Nanobody variants against a Mesorhizobium muconolactone isomerase domain-containing protein

A loop phenylalanine, next in sequence to a lysine, distinguishes the nanobody site on this muconolactone isomerase domain-containing protein from Mesorhizobium. Nearby helices, another loop and a strand complete the surface. All structures and binding effects described here are computed, and none has been measured.

Target sequence: MQFFALLTRNTEKFTDADFAPLLPGEAEQRRTLYAEGAVRQVWNRGDIPGSGMMFEARSDADVRGHLATLPLIKAGMMDISAIVPLNPYPGFGPKR

Starting nanobody (VHH) sequence: EVQLVESGGGVVQPGGSLRLSCAASGFSISSYVLYWYRQAAGIERELIASINVDGDAGYVDSVKGRFTISRDNSENTMYLQMNSLRAEDTGLYYCAALQVVNGRTPLNKKYWGQGTLVTVSS

Here is the predicted structure of the unmutated complex.
């Protein structure tokens, strides 16, 4: 089952100096989730500092478990703005 | 009245150990992410360690393997065990707290302590 997670960096409470030392570990953990097949795609947000992440997971709780392994989530530096379950779009199916 | 009070700072030789405490009053730490920051003279305060509500700890590379953050919700207190101390660890150590519920920060205010001084001198 696919889920889209929308994440926001907590820039009101943390400075760039706070984020910088955790960013290498954040990238490494995101790579681990990708290699394990839990995360299929990661985007930087174009509107505000943050990320979009597409998950292959069993449930909302499973997605939250994966997100809880991220250094920025652990440190309270990233907020989970939304987790949205996605179903296949049927409109691309065969026409009659 | 919300307060965070650090204690346990002092003078120690290189290679030595100290344990810092951060006692909270006016709120329960159980729903808060807790932080240790340090500030050396003439530079900006830096985050060095964090511990979330589930007890998951995070560290910056400069302290990883030497420092251990912990929390005791029943005592409403956070700790920093500092081992293998180095001269560059000298500074004023602050605790901070931020409420986080379900991956969100429902309060916009981060609470700070007053700091406790750690001096590592050879």
């Amino acid at each position: 089952m696919q889920f889209f997670a929308l994440l926001t960096r907590n820039t009101e409470k943390f400075t760039d100096a706070d984020f910088a030392p955790l960013l290498p570990g954040e990238a490494e953990q995101r790579r681990t989730l990708y290699a394990e097949g839990a995360v299929r795609q990661v985007w930087n947000r174009g509107d505000i500092p943050g990320s979009g992440m597409m998950f292959e997971a069993r449930s909302d709780a499973d997605v939250r478990g994966h997100l809880a392994t991220l250094p920025l989530i652990k440190a309270g530096m990233m907020d989970i703005s939304a987790i949205v379950p996605l179903n296949p779009y049927p409109g691309f199916g065969p026409k009659r | 009245e919300v307060q965070l009070v650090e204690s346990g700072g002092g003078v120690v030789q290189p290679g030595g150990s100290l344990r810092l405490s951060c006692a909270a009053s006016g709120f329960s730490i159980s729903s808060y992410v807790l932080y240790w920051y340090r500030q050396a003279a003439g530079i900006e305060r830096e985050l060095i360690a964090s511990i979330n509500v589930d007890g998951d700890a995070g560290y910056v590379d400069s302290v990883k393997g030497r420092f251990t953050i912990s929390r005791d919700n029943s005592e409403n207190t956070m700790y920093l065990q500092m081992n293998s101390l180095r001269a560059e660890d000298t500074g004023l150590y602050y605790c901070a707290a931020l409420q986080v519920v379900n991956g969100r920060t429902p309060l916009n205010k981060k609470y700070w302590g007053q700091g406790t001084l750690v001096t590592v001198s050879s």

Numbering is sequential along each chain and follows no antibody scheme. In the starting model, binder residues Y35, L98 and K110 gather around that phenylalanine, target F14. CDR2 lies against target K74 and A75, framework residues meet target D18, P21 and M77, and CDR3 reaches the target strand from D79 to S81. Each mutant carries one swap in the binder and is compared with the reference, the best design so far, which is initially the starting sequence.

The first mutant swaps Y to H at position 35 in CDR1, where tyrosine rests against target F14 and A75 and hydrogen-bonds to the A75 backbone. The swap is predicted to weaken binding. The model cannot place this mutant reliably, but the smaller ring may be unable to supply both the packing and the hydrogen bond.

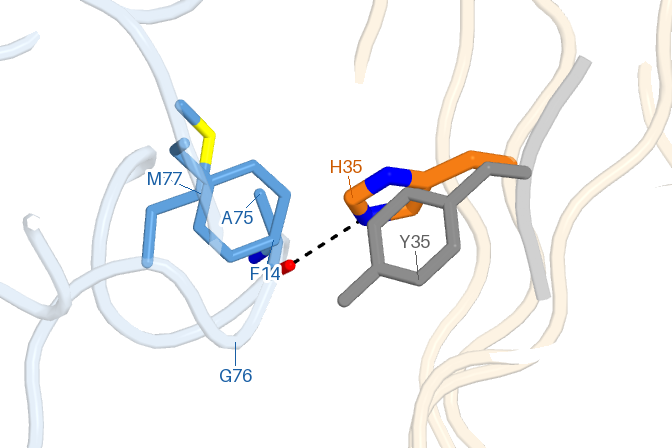
Y to H at position 35 near target F14, A75, G76 and M77, with the old side chain gray, the new one orange and target residues blue. Each close-up shows one of several predicted models, with close polar atoms joined by dashes; the text follows the consensus of the predictions, so the two can differ.

In CDR3, T to L at position 105 replaces a threonine that hydrogen-bonds to target D79. Computed binding goes down. No dependable pose emerges, and one possible reason is that leucine is too large for this spot beside the strand.

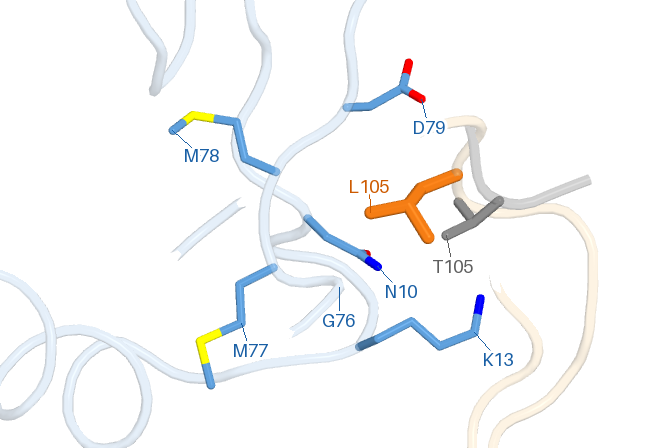
T to L at position 105, with nearby target residues including N10, G76 and D79.

Y to D at position 35 again removes the tyrosine that contacts target F14 and A75. The predicted effect is negative, and the docking is uncertain. A short, charged side chain is probably a poor substitute for a large aromatic ring on this nonpolar patch.

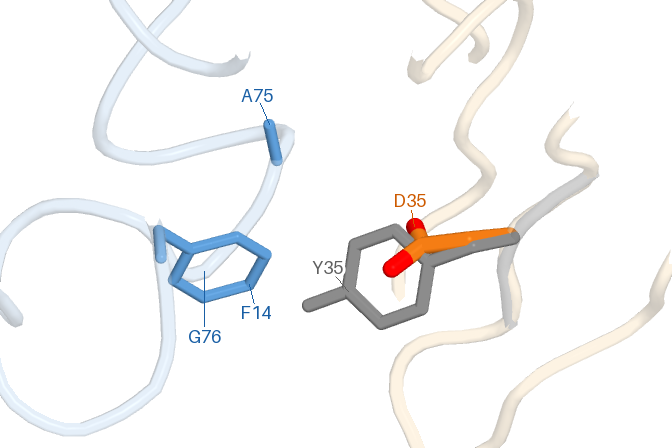
Y to D at position 35, overlaid on the earlier design's pose beside target F14, A75 and G76.

The swap of P to S at position 106 alters a CDR3 residue with no lasting target contact. It is predicted to be beneficial, and this mutant becomes the reference. S106 forms backbone hydrogen bonds with target K13 and D79 and a side-chain bond with D79, while binder R104 and T105 also gain contacts with D79. Removing proline frees a backbone NH and relaxes the chain's geometry, which likely lets the loop settle against the target.

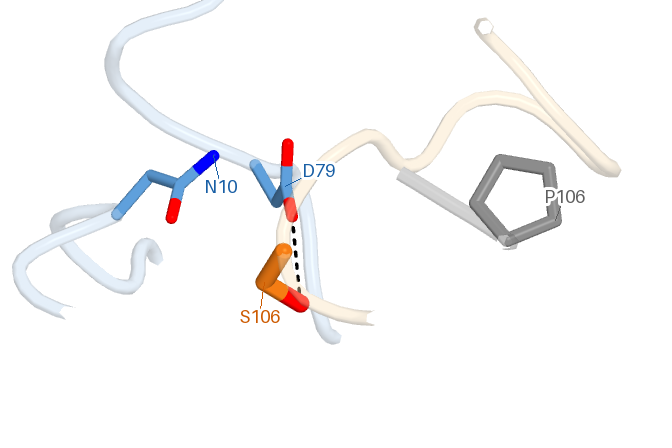
P to S at position 106 near target N10 and D79, with the old binder overlaid on the new pose.

S to G at position 106 then removes the hydroxyl that bonds to target D79. The predicted effect is neutral, so serine stays. Glycine keeps the backbone bonds to target K13 and D79, and binder L47 gains contact with target D18. This suggests that the backbone matters more here than the hydroxyl.

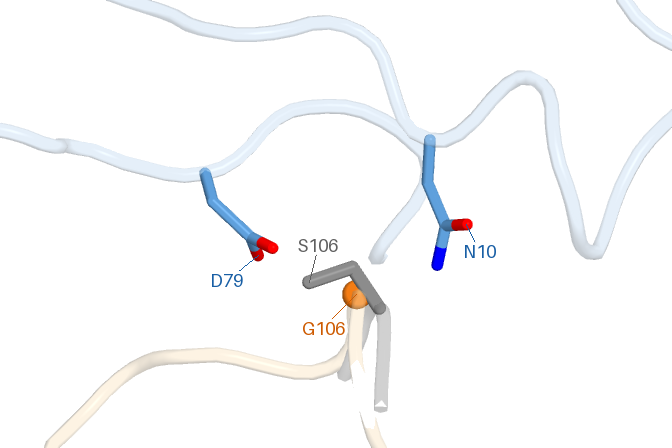
S to G at position 106, shown with target N10 and D79.

Binder K110 in CDR3 lies against target K13 and hydrogen-bonds to its backbone. With K to M at position 110, computed binding goes down sharply, and the complex cannot be modelled with confidence. Methionine has a similar shape but lacks the charged amino group, so the loss of that hydrogen-bond donor is a plausible cause.

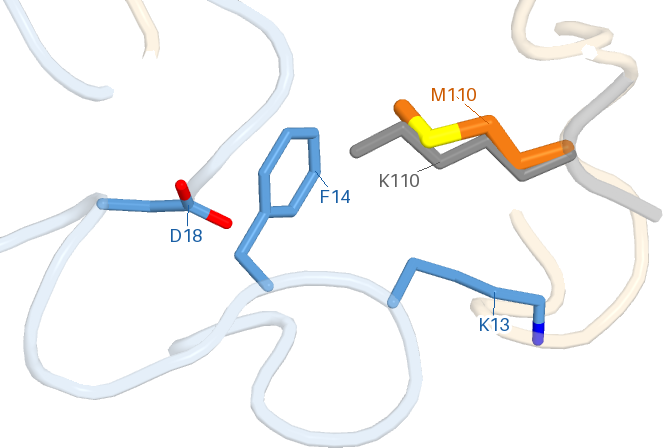
K to M at position 110, superimposed on the earlier design's pose with target K13, F14 and D18.

V to I at position 33 enlarges a CDR1 side chain that only grazes target A75. Computed binding is essentially unchanged, and valine is retained. Isoleucine makes fuller contact with A75, but the extra nonpolar surface apparently adds little.

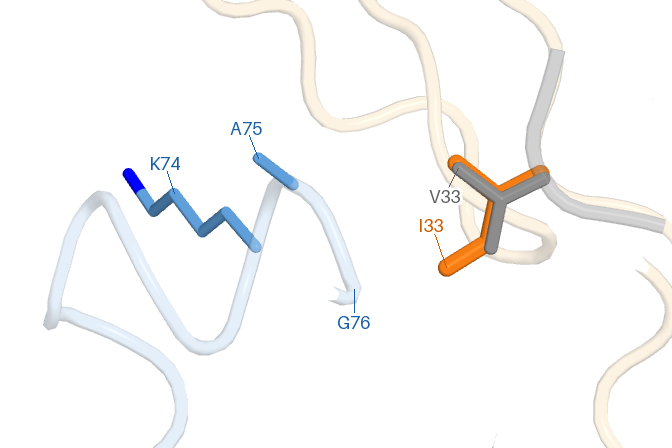
V to I at position 33 beside target K74, A75 and G76.

L to I at position 107 moves the branch point of a CDR3 residue in marginal contact with target K13. The swap is predicted to be neutral and is not adopted. Isoleucine brushes K13 just as lightly, consistent with a peripheral role for this side chain.

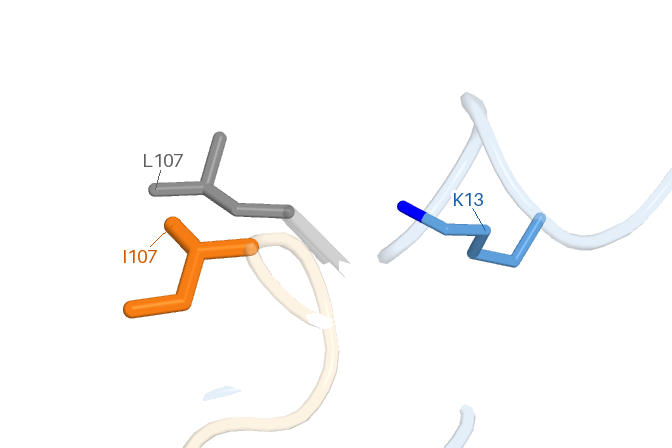
L to I at position 107, shown with target K13.

In CDR2, D to R at position 56 reverses the charge of a residue that sits against target K74. This is predicted to be strongly deleterious. The mutant has no reliable placement, but a long, positive side chain would be expected to repel or crowd the lysine that aspartate complements.

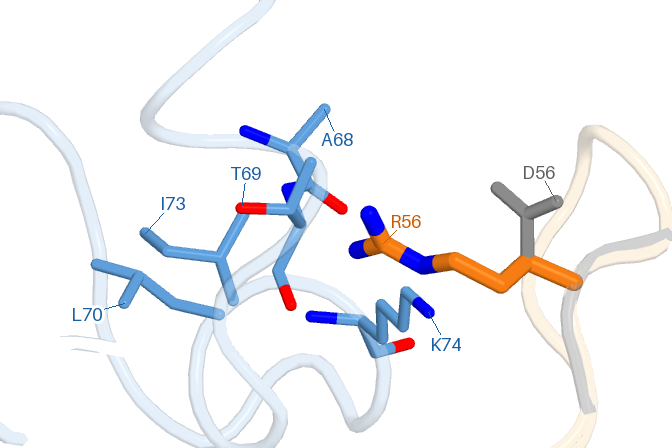
D to R at position 56, overlaid on the earlier design's pose near target A68, T69, L70, I73 and K74.

L to Y at position 98 replaces a CDR3 leucine nestled against target K13 and F14. The swap is predicted to weaken binding greatly, and the model settles on no trustworthy arrangement. The larger, rigid ring probably does not fit the space that leucine fills.

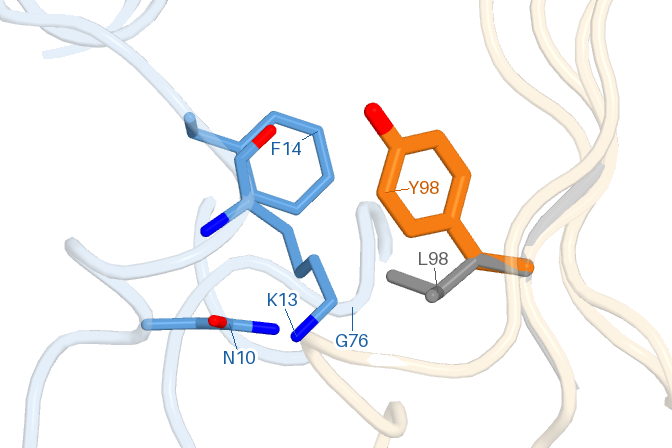
L to Y at position 98, superimposed on the earlier design's pose with target N10, K13, F14 and G76.

N to G at position 108 removes the side chain of a CDR3 residue whose backbone hydrogen-bonds to target K13. Computed binding goes up substantially, and G108 joins S106 in the reference. The bond to K13 persists, and binder T105 gains a backbone hydrogen bond to target N10. Glycine allows backbone angles that other residues resist, so the benefit may come from a better seated loop.

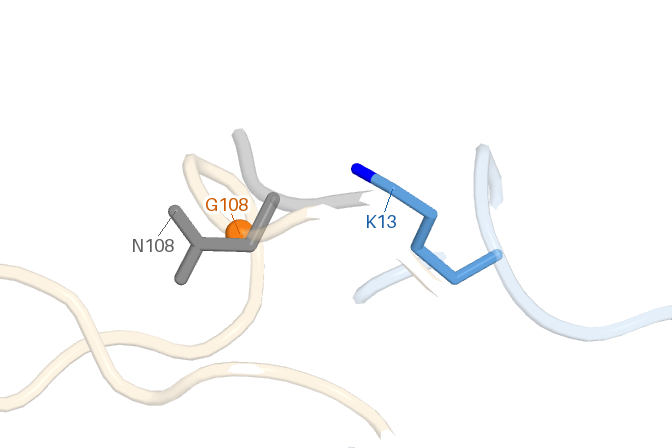
N to G at position 108 beside target K13.

G to V at position 58 adds a side chain in CDR2 where glycine makes no consistent target contact. The swap is predicted to strengthen binding and is carried forward. Valine fits against target L22, P71 and K74, likely covering nonpolar surface on the helices that glycine leaves open.

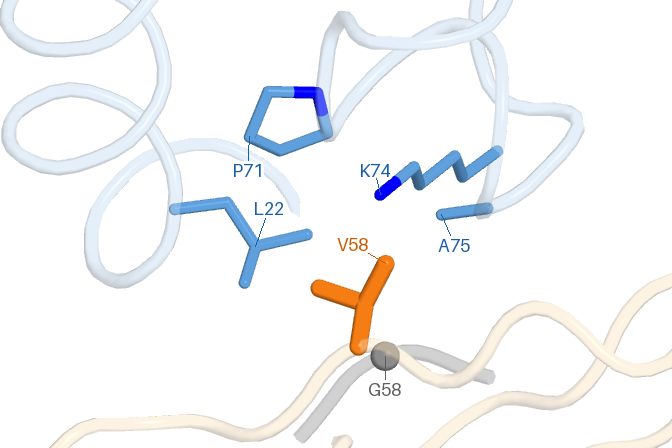
G to V at position 58, shown with target L22, P71, K74 and A75.

In this reference, binder T105 hydrogen-bonds to target N10 and D79 through both backbone and side chain, and it also rests on target G76 and bonds to its backbone. T to P at position 105 leaves computed binding about level, so threonine remains. Proline keeps only the G76 packing, while binder K110 gains contact with target F14. The contacts do not explain why losing the bonds costs so little, although a compact ring that stiffens the loop might compensate.

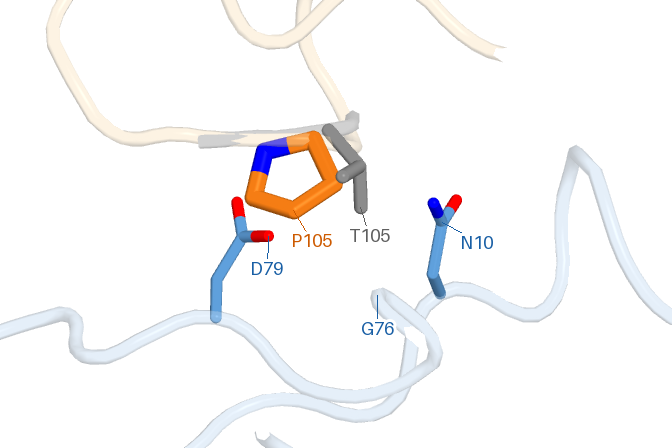
T to P at position 105 near target N10, G76 and D79.

R to N at position 104 shortens a CDR3 residue that lies along target D79 and hydrogen-bonds to the backbone of target S81. The predicted effect is neutral, and the reference keeps arginine. Asparagine holds the D79 contact without the S81 bond, suggesting that neither that bond nor the positive charge is essential.

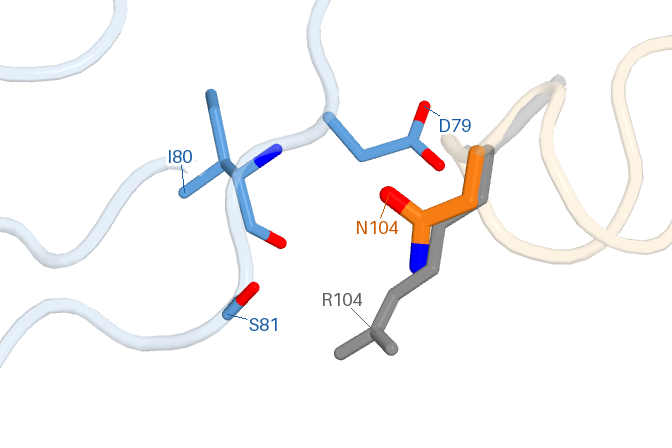
R to N at position 104 alongside target D79, I80 and S81.

T to Q at position 105 puts a longer polar side chain in place of the threonine bonded to target N10, G76 and D79. The swap is predicted to be deleterious. Glutamine only skims those residues and target I73 and M78, and binder R104 loses its D79 contact, although binder K110 gains one with target F14. Together with the leucine and proline mutants, this implies that compactness matters more here than polarity.

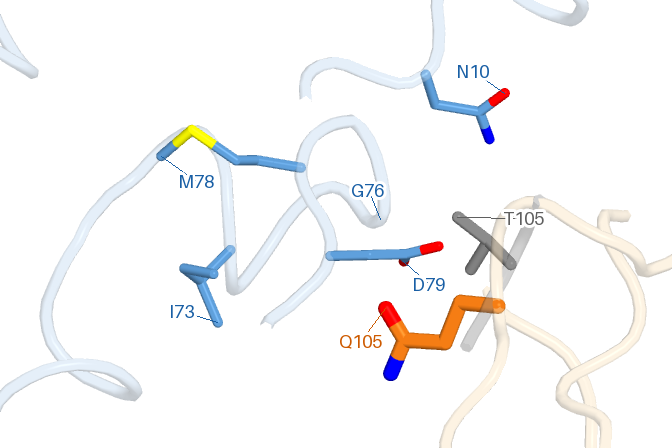
T to Q at position 105 among target N10, I73, G76, M78 and D79.

V to A at position 101 trims a CDR3 residue that has no stable contact with the target. Computed binding stays about the same, and the swap is not kept. Alanine also makes no lasting contact, which probably accounts for the indifference.

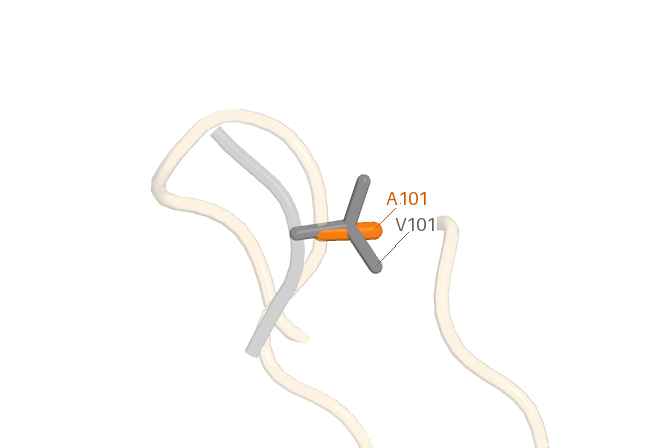
V to A at position 101, with no target residue close enough to be drawn.

The best design overall combines P to S at position 106, N to G at position 108 and G to V at position 58. Its predicted binding is far better than that of the starting nanobody, and its interface is modelled with confidence.

Final sequence: EVQLVESGGGVVQPGGSLRLSCAASGFSISSYVLYWYRQAAGIERELIASINVDGDAVYVDSVKGRFTISRDNSENTMYLQMNSLRAEDTGLYYCAALQVVNGRTSLGKKYWGQGTLVTVSS

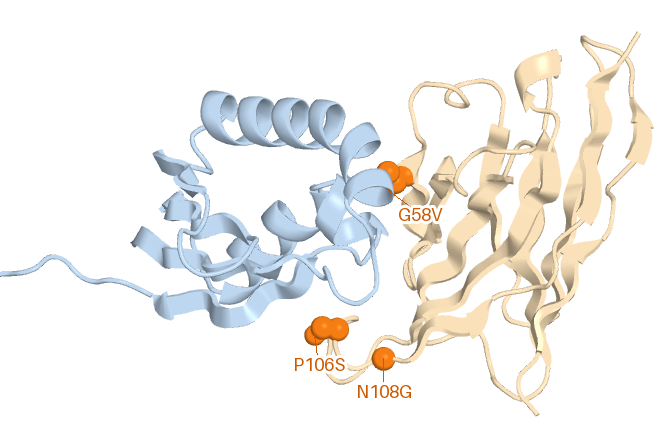
The whole final complex, with the target pale blue, the binder pale orange and side chains that differ from the start as orange spheres.

For this target, the predictions favor a binder that fits closely around target K13, F14 and A75. That means tyrosine at binder position 35 for packing and a hydrogen bond, a moderately sized aliphatic residue such as leucine at 98, and lysine at 110 to bond with the target backbone. Against the helices, they favor aspartate at binder position 56 beside target K74 and a small hydrophobic side chain such as valine at 58.

In CDR3, the predictions favor a backbone able to hydrogen-bond with target N10, K13 and D79, with a compact threonine or proline at binder position 105, serine or glycine at 106, and glycine at 108. Binder positions 33, 101, 104 and 107 tolerate the one swap tried at each. The predictions argue against histidine or aspartate at 35, arginine at 56, a bulky tyrosine at 98, the longer leucine or glutamine at 105, proline at 106, and loss of the side-chain amino group at 110.